Nanobody variants against a Vibrionaceae Hpt domain-containing protein

Target, an Hpt domain-containing protein from Vibrionaceae (possibly a single domain of it): MPELIQFYIIESKERVGIISKAEKEKDFQTLEFETHTLGSSALTLGNIALSAISREIELHCMQQQFDEALEKSALLPDIASKSFSALETRNAQGFTK

Starting nanobody, numbered sequentially along the chain: EVQLLESGGGEVQPGGSLRLSCAASGFTDRRALMSWYRQAPGKQREWVSVISYQGYKLYAESVKGRFTISRDNAKNTLYLQMSSLRAEDTAVYYCAKIDRVGRMYYPSYWGQGTLVTVKP

Here is the predicted structure of the unmutated complex.
Amino acid sequence: MPELIQFYIIESKERVGIISKAEKEKDFQTLEFETHTLGSSALTLGNIALSAISREIELHCMQQQFDEALEKSALLPDIASKSFSALETRNAQGFTK
Amino acid sequence: EVQLLESGGGEVQPGGSLRLSCAASGFTDRRALMSWYRQAPGKQREWVSVISYQGYKLYAESVKGRFTISRDNAKNTLYLQMSSLRAEDTAVYYCAKIDRVGRMYYPSYWGQGTLVTVKP
Repeated sequence: MPELIQFYIIESKERVGIISKAEKEKDFQTLEFETHTLGSSALTLGNIALSAISREIELHCMQQQFDEALEKSALLPDIASKSFSALETRNAQGFTK
Repeated sequence: EVQLLESGGGEVQPGGSLRLSCAASGFTDRRALMSWYRQAPGKQREWVSVISYQGYKLYAESVKGRFTISRDNAKNTLYLQMSSLRAEDTAVYYCAKIDRVGRMYYPSYWGQGTLVTVKP
């Protein structure tokens, strides 16, 4: 159980890195795919803020609103970092005493 | 088919170091998370560390600062550098490939393990 949260966090950190590279390279196909996956994983673990921003970026890509997608993607790393810290804190305070 | 083979175990004195390797083959998902687990005699298998394809790393608290996980993606090989070894580190160490099925993660493939013994 505890390692499930760790696997989510590490895969999501890697995915945020891929998203950041896609933003810099204006690779909207990768941006759309990766924000879709991040949003789904975040929602499953109750990470509402990360899910919401990921979904917004994905929708901008799908609607070919590329300037909006880039603008929102630039905000993602900070939101993700705060979300991961909050999840680690909650996980440490659960049933583990 | 996925195959994982650990090596590098052995006997070591307290405070000593060992480097474990895990040769992996048969991966269709090259971006898979790779992890080390260990199982001491009479205990449940426990998670030790995980590394992503791009090199992000996380550790169990019991080994943080003493163990370093790494991977060589070109050789498809996972490593665990262990230092400052203690008697409680005595265990069979397993390499694992972590798969995502739907929205859940779990170790789908395991190696046969390599024994690390820290002598008193």

All structures and binding effects described here were predicted by computation, and none was measured.

1. The first step, Leu58Ile/Ile98Leu, ranked worse than the starting nanobody, which remained the running best. Leu58 in CDR2 had rested against target Gln6, Ile9 and Ile10, and Ile98 in CDR3 against target Phe7. The variant could not be placed reliably on the target. Both mutations only moved a side-chain branch, which suggests that shape mattered at one or both positions.

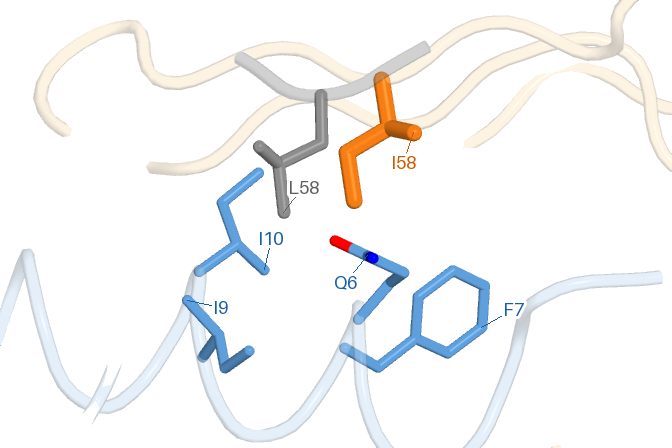
Leu58Ile beside target Gln6, Phe7, Ile9 and Ile10, with the old side chain in gray, the new one in orange and target residues in blue. These views use one predicted model apiece and draw its polar contacts as dashes; only those that persist from model to model count as bonds in the text.

2. Leu33Ser/Tyr53Lys was a far poorer predicted binder and was dropped. Leu33 in CDR1 had covered target Phe7 and Ile10, whereas Tyr53 in CDR2 only grazed target Glu14. No dependable binding geometry emerged for the variant. A small polar serine would cover the hydrophobic pair poorly, a plausible cause that could not be separated from the effect of the lysine.

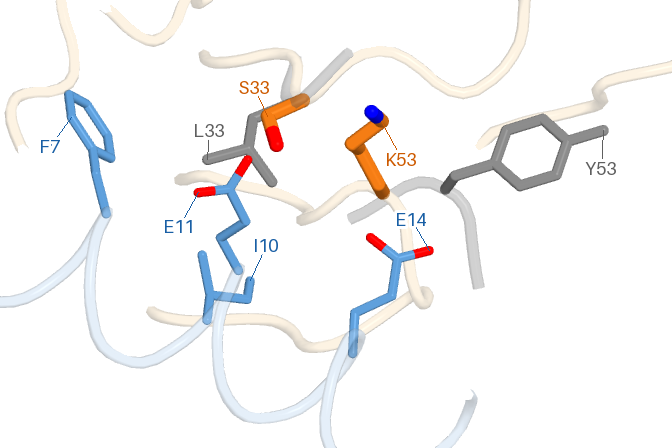
Leu33Ser/Tyr53Lys overlaid on the earlier design's pose, with target Phe7, Ile10, Glu11 and Glu14.

3. Arg103Gly was predicted to boost binding and became the running best. The CDR3 arginine had lain against target Thr44 and hydrogen-bonded to it, while glycine only brushed target Ser41, Thr44 and Leu45. Binder Met104 took over the packing on Thr44, and new hydrogen bonds joined binder Arg100 to the backbone of target Thr37 and binder Ser52 to target Glu14. Binder Leu58 lost contact with target Ile9. Removing the long, charged side chain may have let its neighbours settle more favorably.

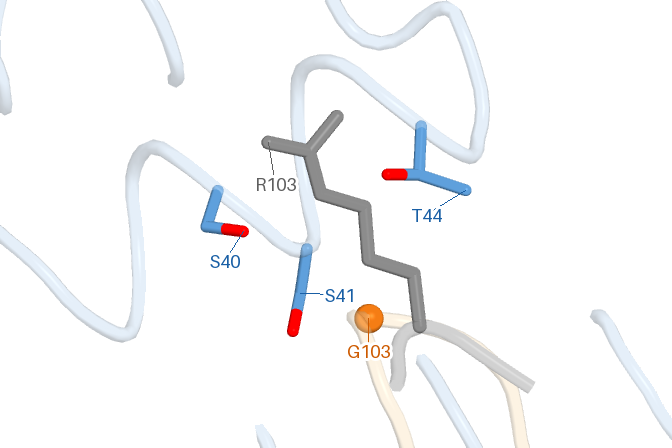
Arg103Gly with target Ser40, Ser41 and Thr44.

4. With Ser52Asn/Tyr105Leu, predicted affinity fell. In CDR2, Asn52 kept serine's contact with target Ile10 but not its hydrogen bond to Glu14, and binder Gln54 and Tyr56 also lost interactions with that glutamate. In CDR3, Tyr105 had spanned target Leu4, Phe7, Tyr8 and Glu11, hydrogen-bonding to the last. Leucine, with no ring or hydroxyl, kept only the packing against Phe7 and Glu11. Either set of losses could explain the result.

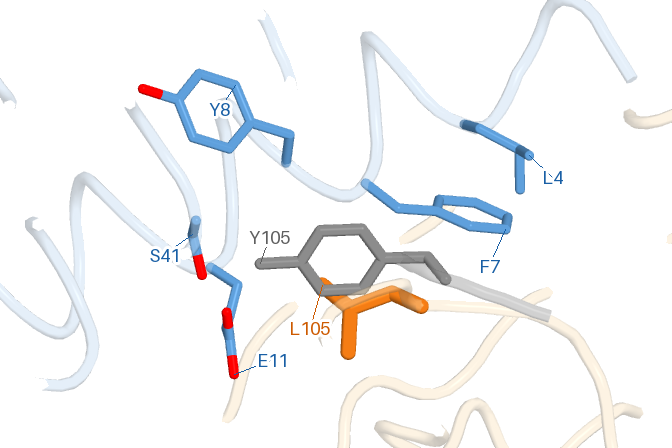
Tyr105Leu among target Leu4, Phe7, Tyr8, Glu11 and Ser41.

5. Lys57Ser ranked about level with the running best and was not kept. Both lysine and serine at this CDR2 position made only glancing contact with target Ile10, so the length and charge of the lysine seemed to contribute little.

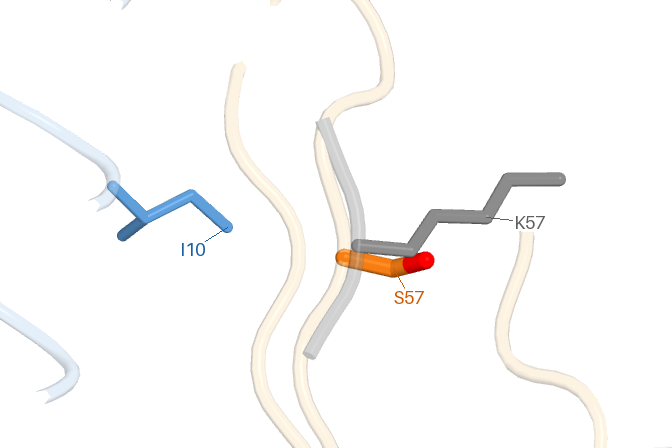
Lys57Ser next to target Ile10.

6. Gln54Ser/Gly103Val left predicted binding essentially unchanged, and the running best stood. Ser54 in CDR2 retained the backbone hydrogen bond to target Glu14 and replaced glutamine's packing with another hydrogen bond. Val103 leaned on target Thr44, but binder Met104 lost that same contact and binder Arg100 lost its bond to the backbone of target Thr37. The gains and losses may have cancelled.

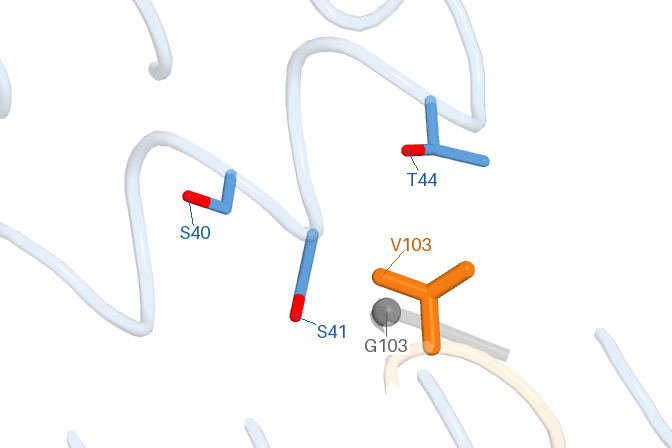
Gly103Val with target Ser40, Ser41 and Thr44.

7. Leu33His/Tyr53Met ranked far worse. In the running best, Leu33 sat against target Phe7, Ile10 and Glu11, and Tyr53 made a backbone hydrogen bond to target Glu14. The modelled complex was too uncertain to show new contacts. As in step 2, a more polar residue at 33 may have suited the hydrophobic patch badly, although both steps also removed the aromatic ring at 53.

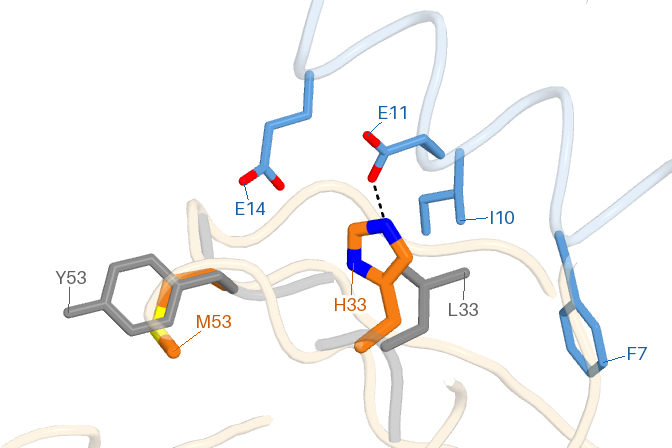
Leu33His/Tyr53Met near target Phe7, Ile10, Glu11 and Glu14.

8. Ser52Trp was expected to be a weaker binder. Tryptophan kept the contact with target Ile10 and reached Phe7, but gave up the hydrogen bond to Glu14, and the nanobody shifted on the target. Binder Leu58, Ile98 and Gly103 gained contacts with target Phe7, Leu4 and Ser41, respectively. Meanwhile, binder Leu33 came away from target Ile10 and Glu11, and framework Trp47 from target Gln6. The bulky ring apparently cost more in existing fit than it added in new packing.

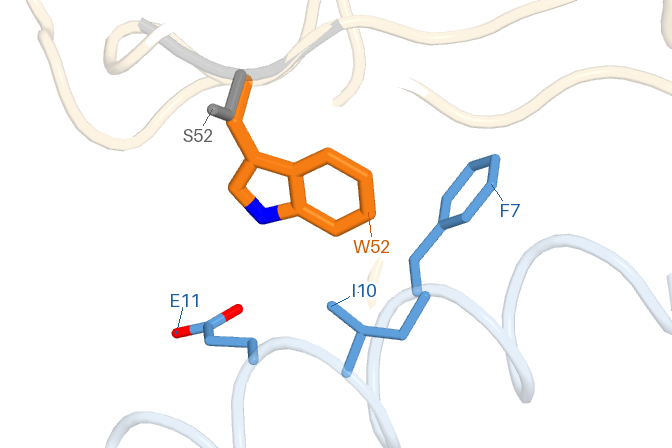
Ser52Trp with target Phe7, Ile10 and Glu11, the old binder overlaid on the new pose.

9. Predicted affinity rose with Arg100Leu/Gly103Tyr, and both CDR3 mutations were carried forward. Arg100 had formed a salt bridge with target Glu11 and hydrogen bonds to Ser41 and the Thr37 backbone, but it also lay near the like charge of target Arg15. Leu100 barely reached the target. Tyr103 hydrogen-bonded to target His36, rested on Ser40 and made a backbone hydrogen bond to Ser41. Elsewhere, binder Tyr105 gained a hydrogen bond to target Arg15 and CDR3 added packing on target Leu4 and Leu45, while binder Tyr37, Trp47 and Val50 lost some packing. The tyrosine's reach, relief of charge repulsion or both may have outweighed the lost salt bridge.

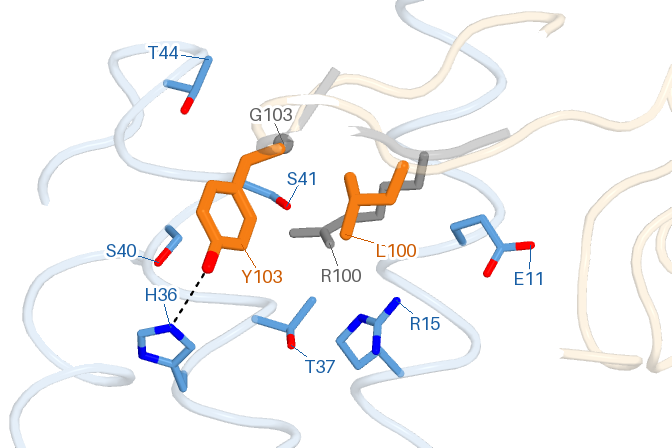
Arg100Leu/Gly103Tyr with target Glu11, Arg15, His36, Thr37, Ser40, Ser41 and Thr44.

10. Val50Tyr/Gln54Asn was predicted to diminish binding. Asn54 lay against target Glu14 much as glutamine had. Tyr50, also in CDR2, kept valine's contact with target Phe7 and added a hydrogen bond to Glu11. Despite other added contacts, binder Leu33 lost its hold on target Phe7 and Ile10, suggesting that the larger residue at 50 crowded a useful neighbour off the patch.

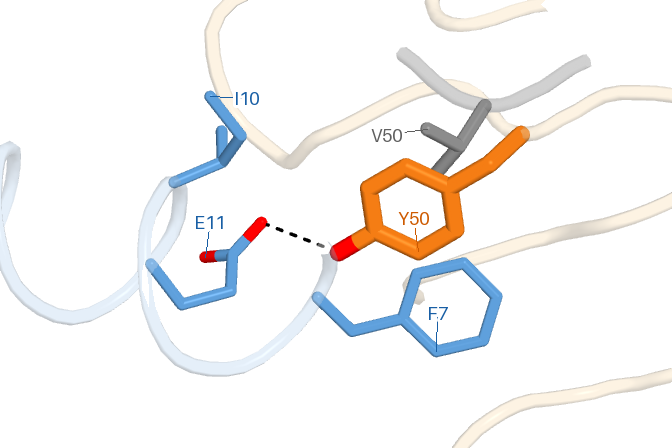
Val50Tyr beside target Phe7, Ile10 and Glu11.

11. Tyr103Gln/Tyr105Met was expected to be a much weaker binder. Gln103 touched target Thr44 in place of tyrosine's interactions with His36, Ser40 and Ser41. Met105 still met target Phe7 and Glu11 but lost the packing on Tyr8 and the hydrogen bond to Arg15. Binder Leu33 and Met104 lost contacts too. Flexible side chains seemed poor substitutes for the rigid, hydroxyl-bearing rings, though each mutation's share was unknown.

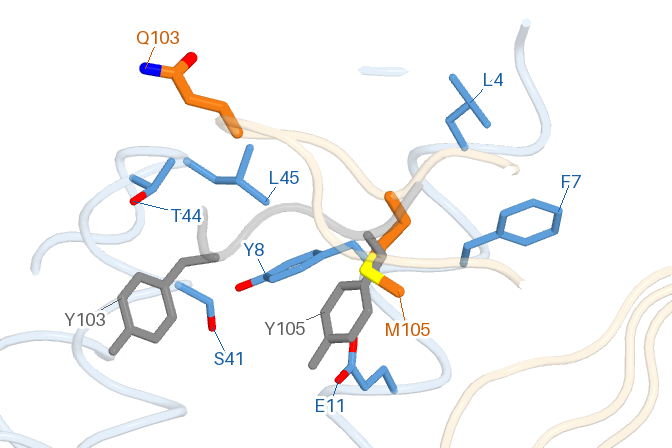
Tyr103Gln/Tyr105Met with target Leu4, Phe7, Tyr8, Glu11, Ser41, Thr44 and Leu45.

12. Predicted affinity fell sharply with Ile98Asp/Tyr106Met. These CDR3 positions had made hydrophobic contacts, Ile98 with target Phe7 and Tyr106 with target Leu4, and the variant had no trustworthy placement. Burying a carboxylate against a phenyl ring is generally costly, so Asp98 was a likely contributor, but it was not tested alone.

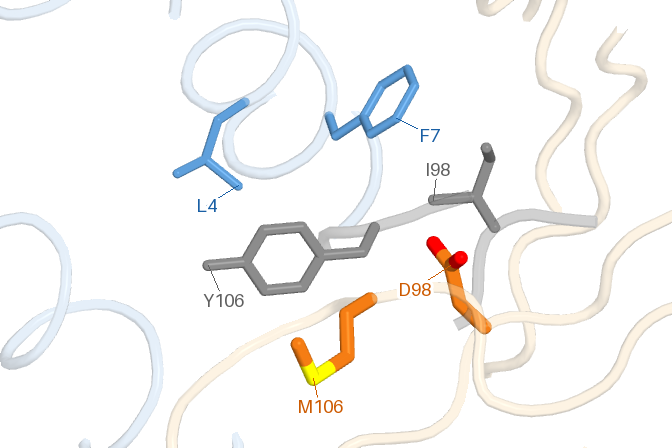
Ile98Asp/Tyr106Met near target Leu4 and Phe7.

13. Val50Met/Gln54Arg was a far poorer predicted binder. Met50 extended beyond valine's partner, target Phe7, to Gln6 and Ile10, while binder Leu33 lost its contact with Ile10. Arg54 only skimmed target Glu14, where glutamine had packed, and formed no salt bridge despite the opposite charge. Crowding at 50, as suspected in step 10, and a looser fit at 54 could both have contributed.

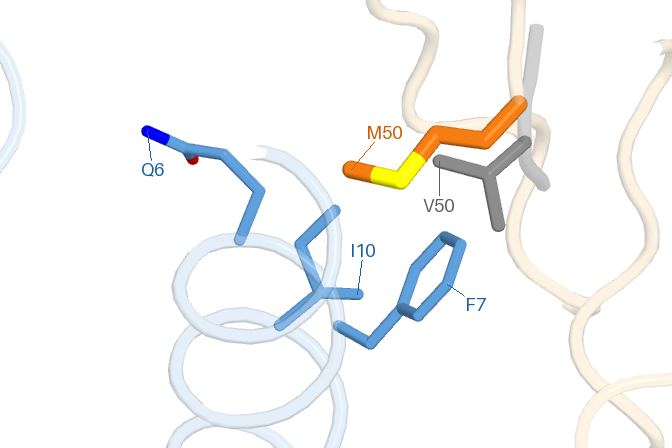
Val50Met beside target Gln6, Phe7 and Ile10.

14. Lys57Leu/Leu58Ser ranked better and became the running best. Ser58 preserved leucine's contact with target Gln6 and added a hydrogen bond, a natural pairing of hydroxyl and amide. Leu57 just grazed target Ile10, where lysine had made no consistent contact. Framework Tyr37 and Trp47 regained packing on target Glu3 and Gln6, respectively, and binder Gln54 its backbone bond to target Glu14, while CDR3 lost some contacts gained in step 9. The contacts pointed toward Ser58, but a contribution from Leu57 could not be excluded.

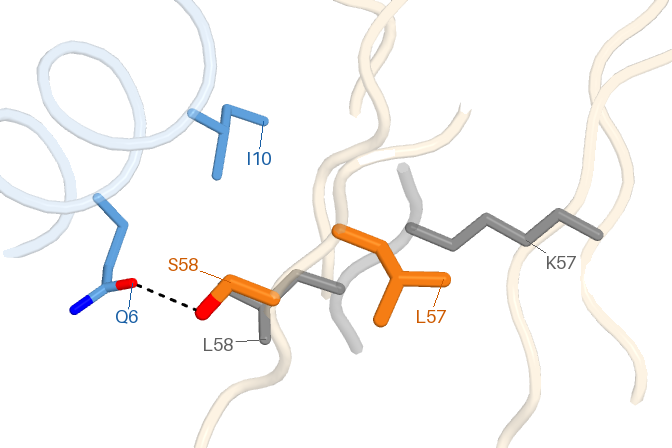
Lys57Leu/Leu58Ser with target Gln6 and Ile10.

15. Ile51Trp/Ser58Tyr was predicted to diminish binding. Neither residue at CDR2 position 51 engaged the target consistently, so contacts could not explain any effect there. Tyr58 lay across target Gln6 and Ile10 without serine's hydrogen bond, and binder Trp47 lost its contact with Gln6. Arg31 in CDR1 lost a salt bridge to target Glu34, though it also escaped the like charge of Arg15. The lost polar interactions may have mattered more than the added packing.

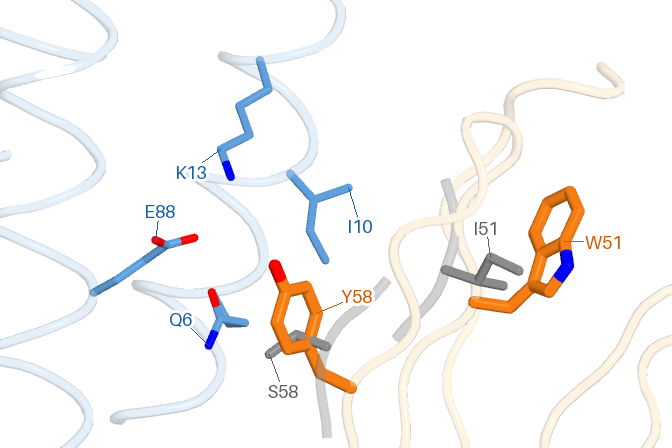
Ile51Trp/Ser58Tyr with target Gln6, Ile10, Lys13 and Glu88.

16. Ser52Asp/Tyr105Trp ranked far worse. Ser52 had hydrogen-bonded to target Glu14, and Tyr105 had bonded to target Glu11 while nestling against Phe7 and Tyr8. The variant's position on the target was unresolved. Aspartate would bring a negative charge up to Glu14, and tryptophan would put a larger ring with no hydroxyl in the tyrosine's place, so either could have disrupted the fit.

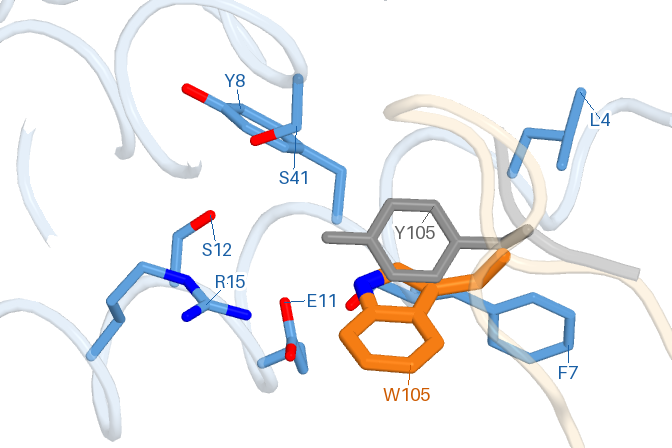
Tyr105Trp overlaid on the earlier design's pose, with target Leu4, Phe7, Tyr8, Glu11 and Arg15.

17. Ser52Thr made little difference to predicted affinity and was not adopted. Threonine preserved the hydrogen bond to target Glu14 and packed against Ile10 instead of the glutamate. Of the replacements tried at 52, it alone retained a small side chain with a hydroxyl, which probably explains why it was tolerated.

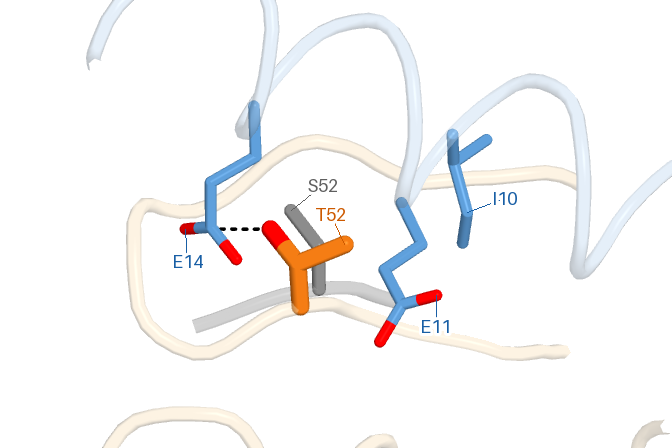
Ser52Thr beside target Ile10, Glu11 and Glu14.

The best design overall came from step 14 and carried Lys57Leu/Leu58Ser/Arg100Leu/Arg103Tyr relative to the start. It ranked far better than the starting nanobody, and its interface was predicted with moderate confidence.

Final sequence: EVQLLESGGGEVQPGGSLRLSCAASGFTDRRALMSWYRQAPGKQREWVSVISYQGYLSYAESVKGRFTISRDNAKNTLYLQMSSLRAEDTAVYYCAKIDLVGYMYYPSYWGQGTLVTVKP

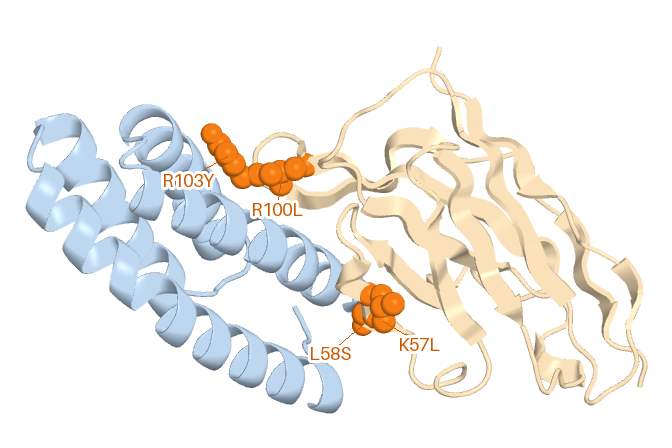
The whole final complex, with the target in pale blue, the binder in pale orange and the side chains that differ from the start as orange spheres.

The predictions favored a binder that surrounded Phe7, on the target's helical face, with hydrophobic side chains: Leu33, Trp47, Val50, Ile98 and Tyr105. Hydrogen bonds bordered this core. Binder Tyr37 paired with target Glu3, Ser58 with target Gln6 and Tyr105 with target Glu11. Target Glu14 was suited by serine or threonine at binder position 52, supported by backbone bonds from 53 and 54 and packing from Tyr56. Toward target His36 to Thr44, the preferred CDR3 combined an uncharged leucine at 100 with tyrosine at 103, while Met104 bridged target Leu4 and Thr44. Binder position 57 appeared permissive.

The predictions disfavored variants with polar or charged residues at binder positions 33 or 98, larger residues at 50, bulk or negative charge at 52, or a replacement for Tyr105. Most of these came paired with another mutation, so the individual preferences remain inferences. Added contacts were no guarantee of better predicted binding, particularly when a larger side chain gained them while binder Leu33 lost its own.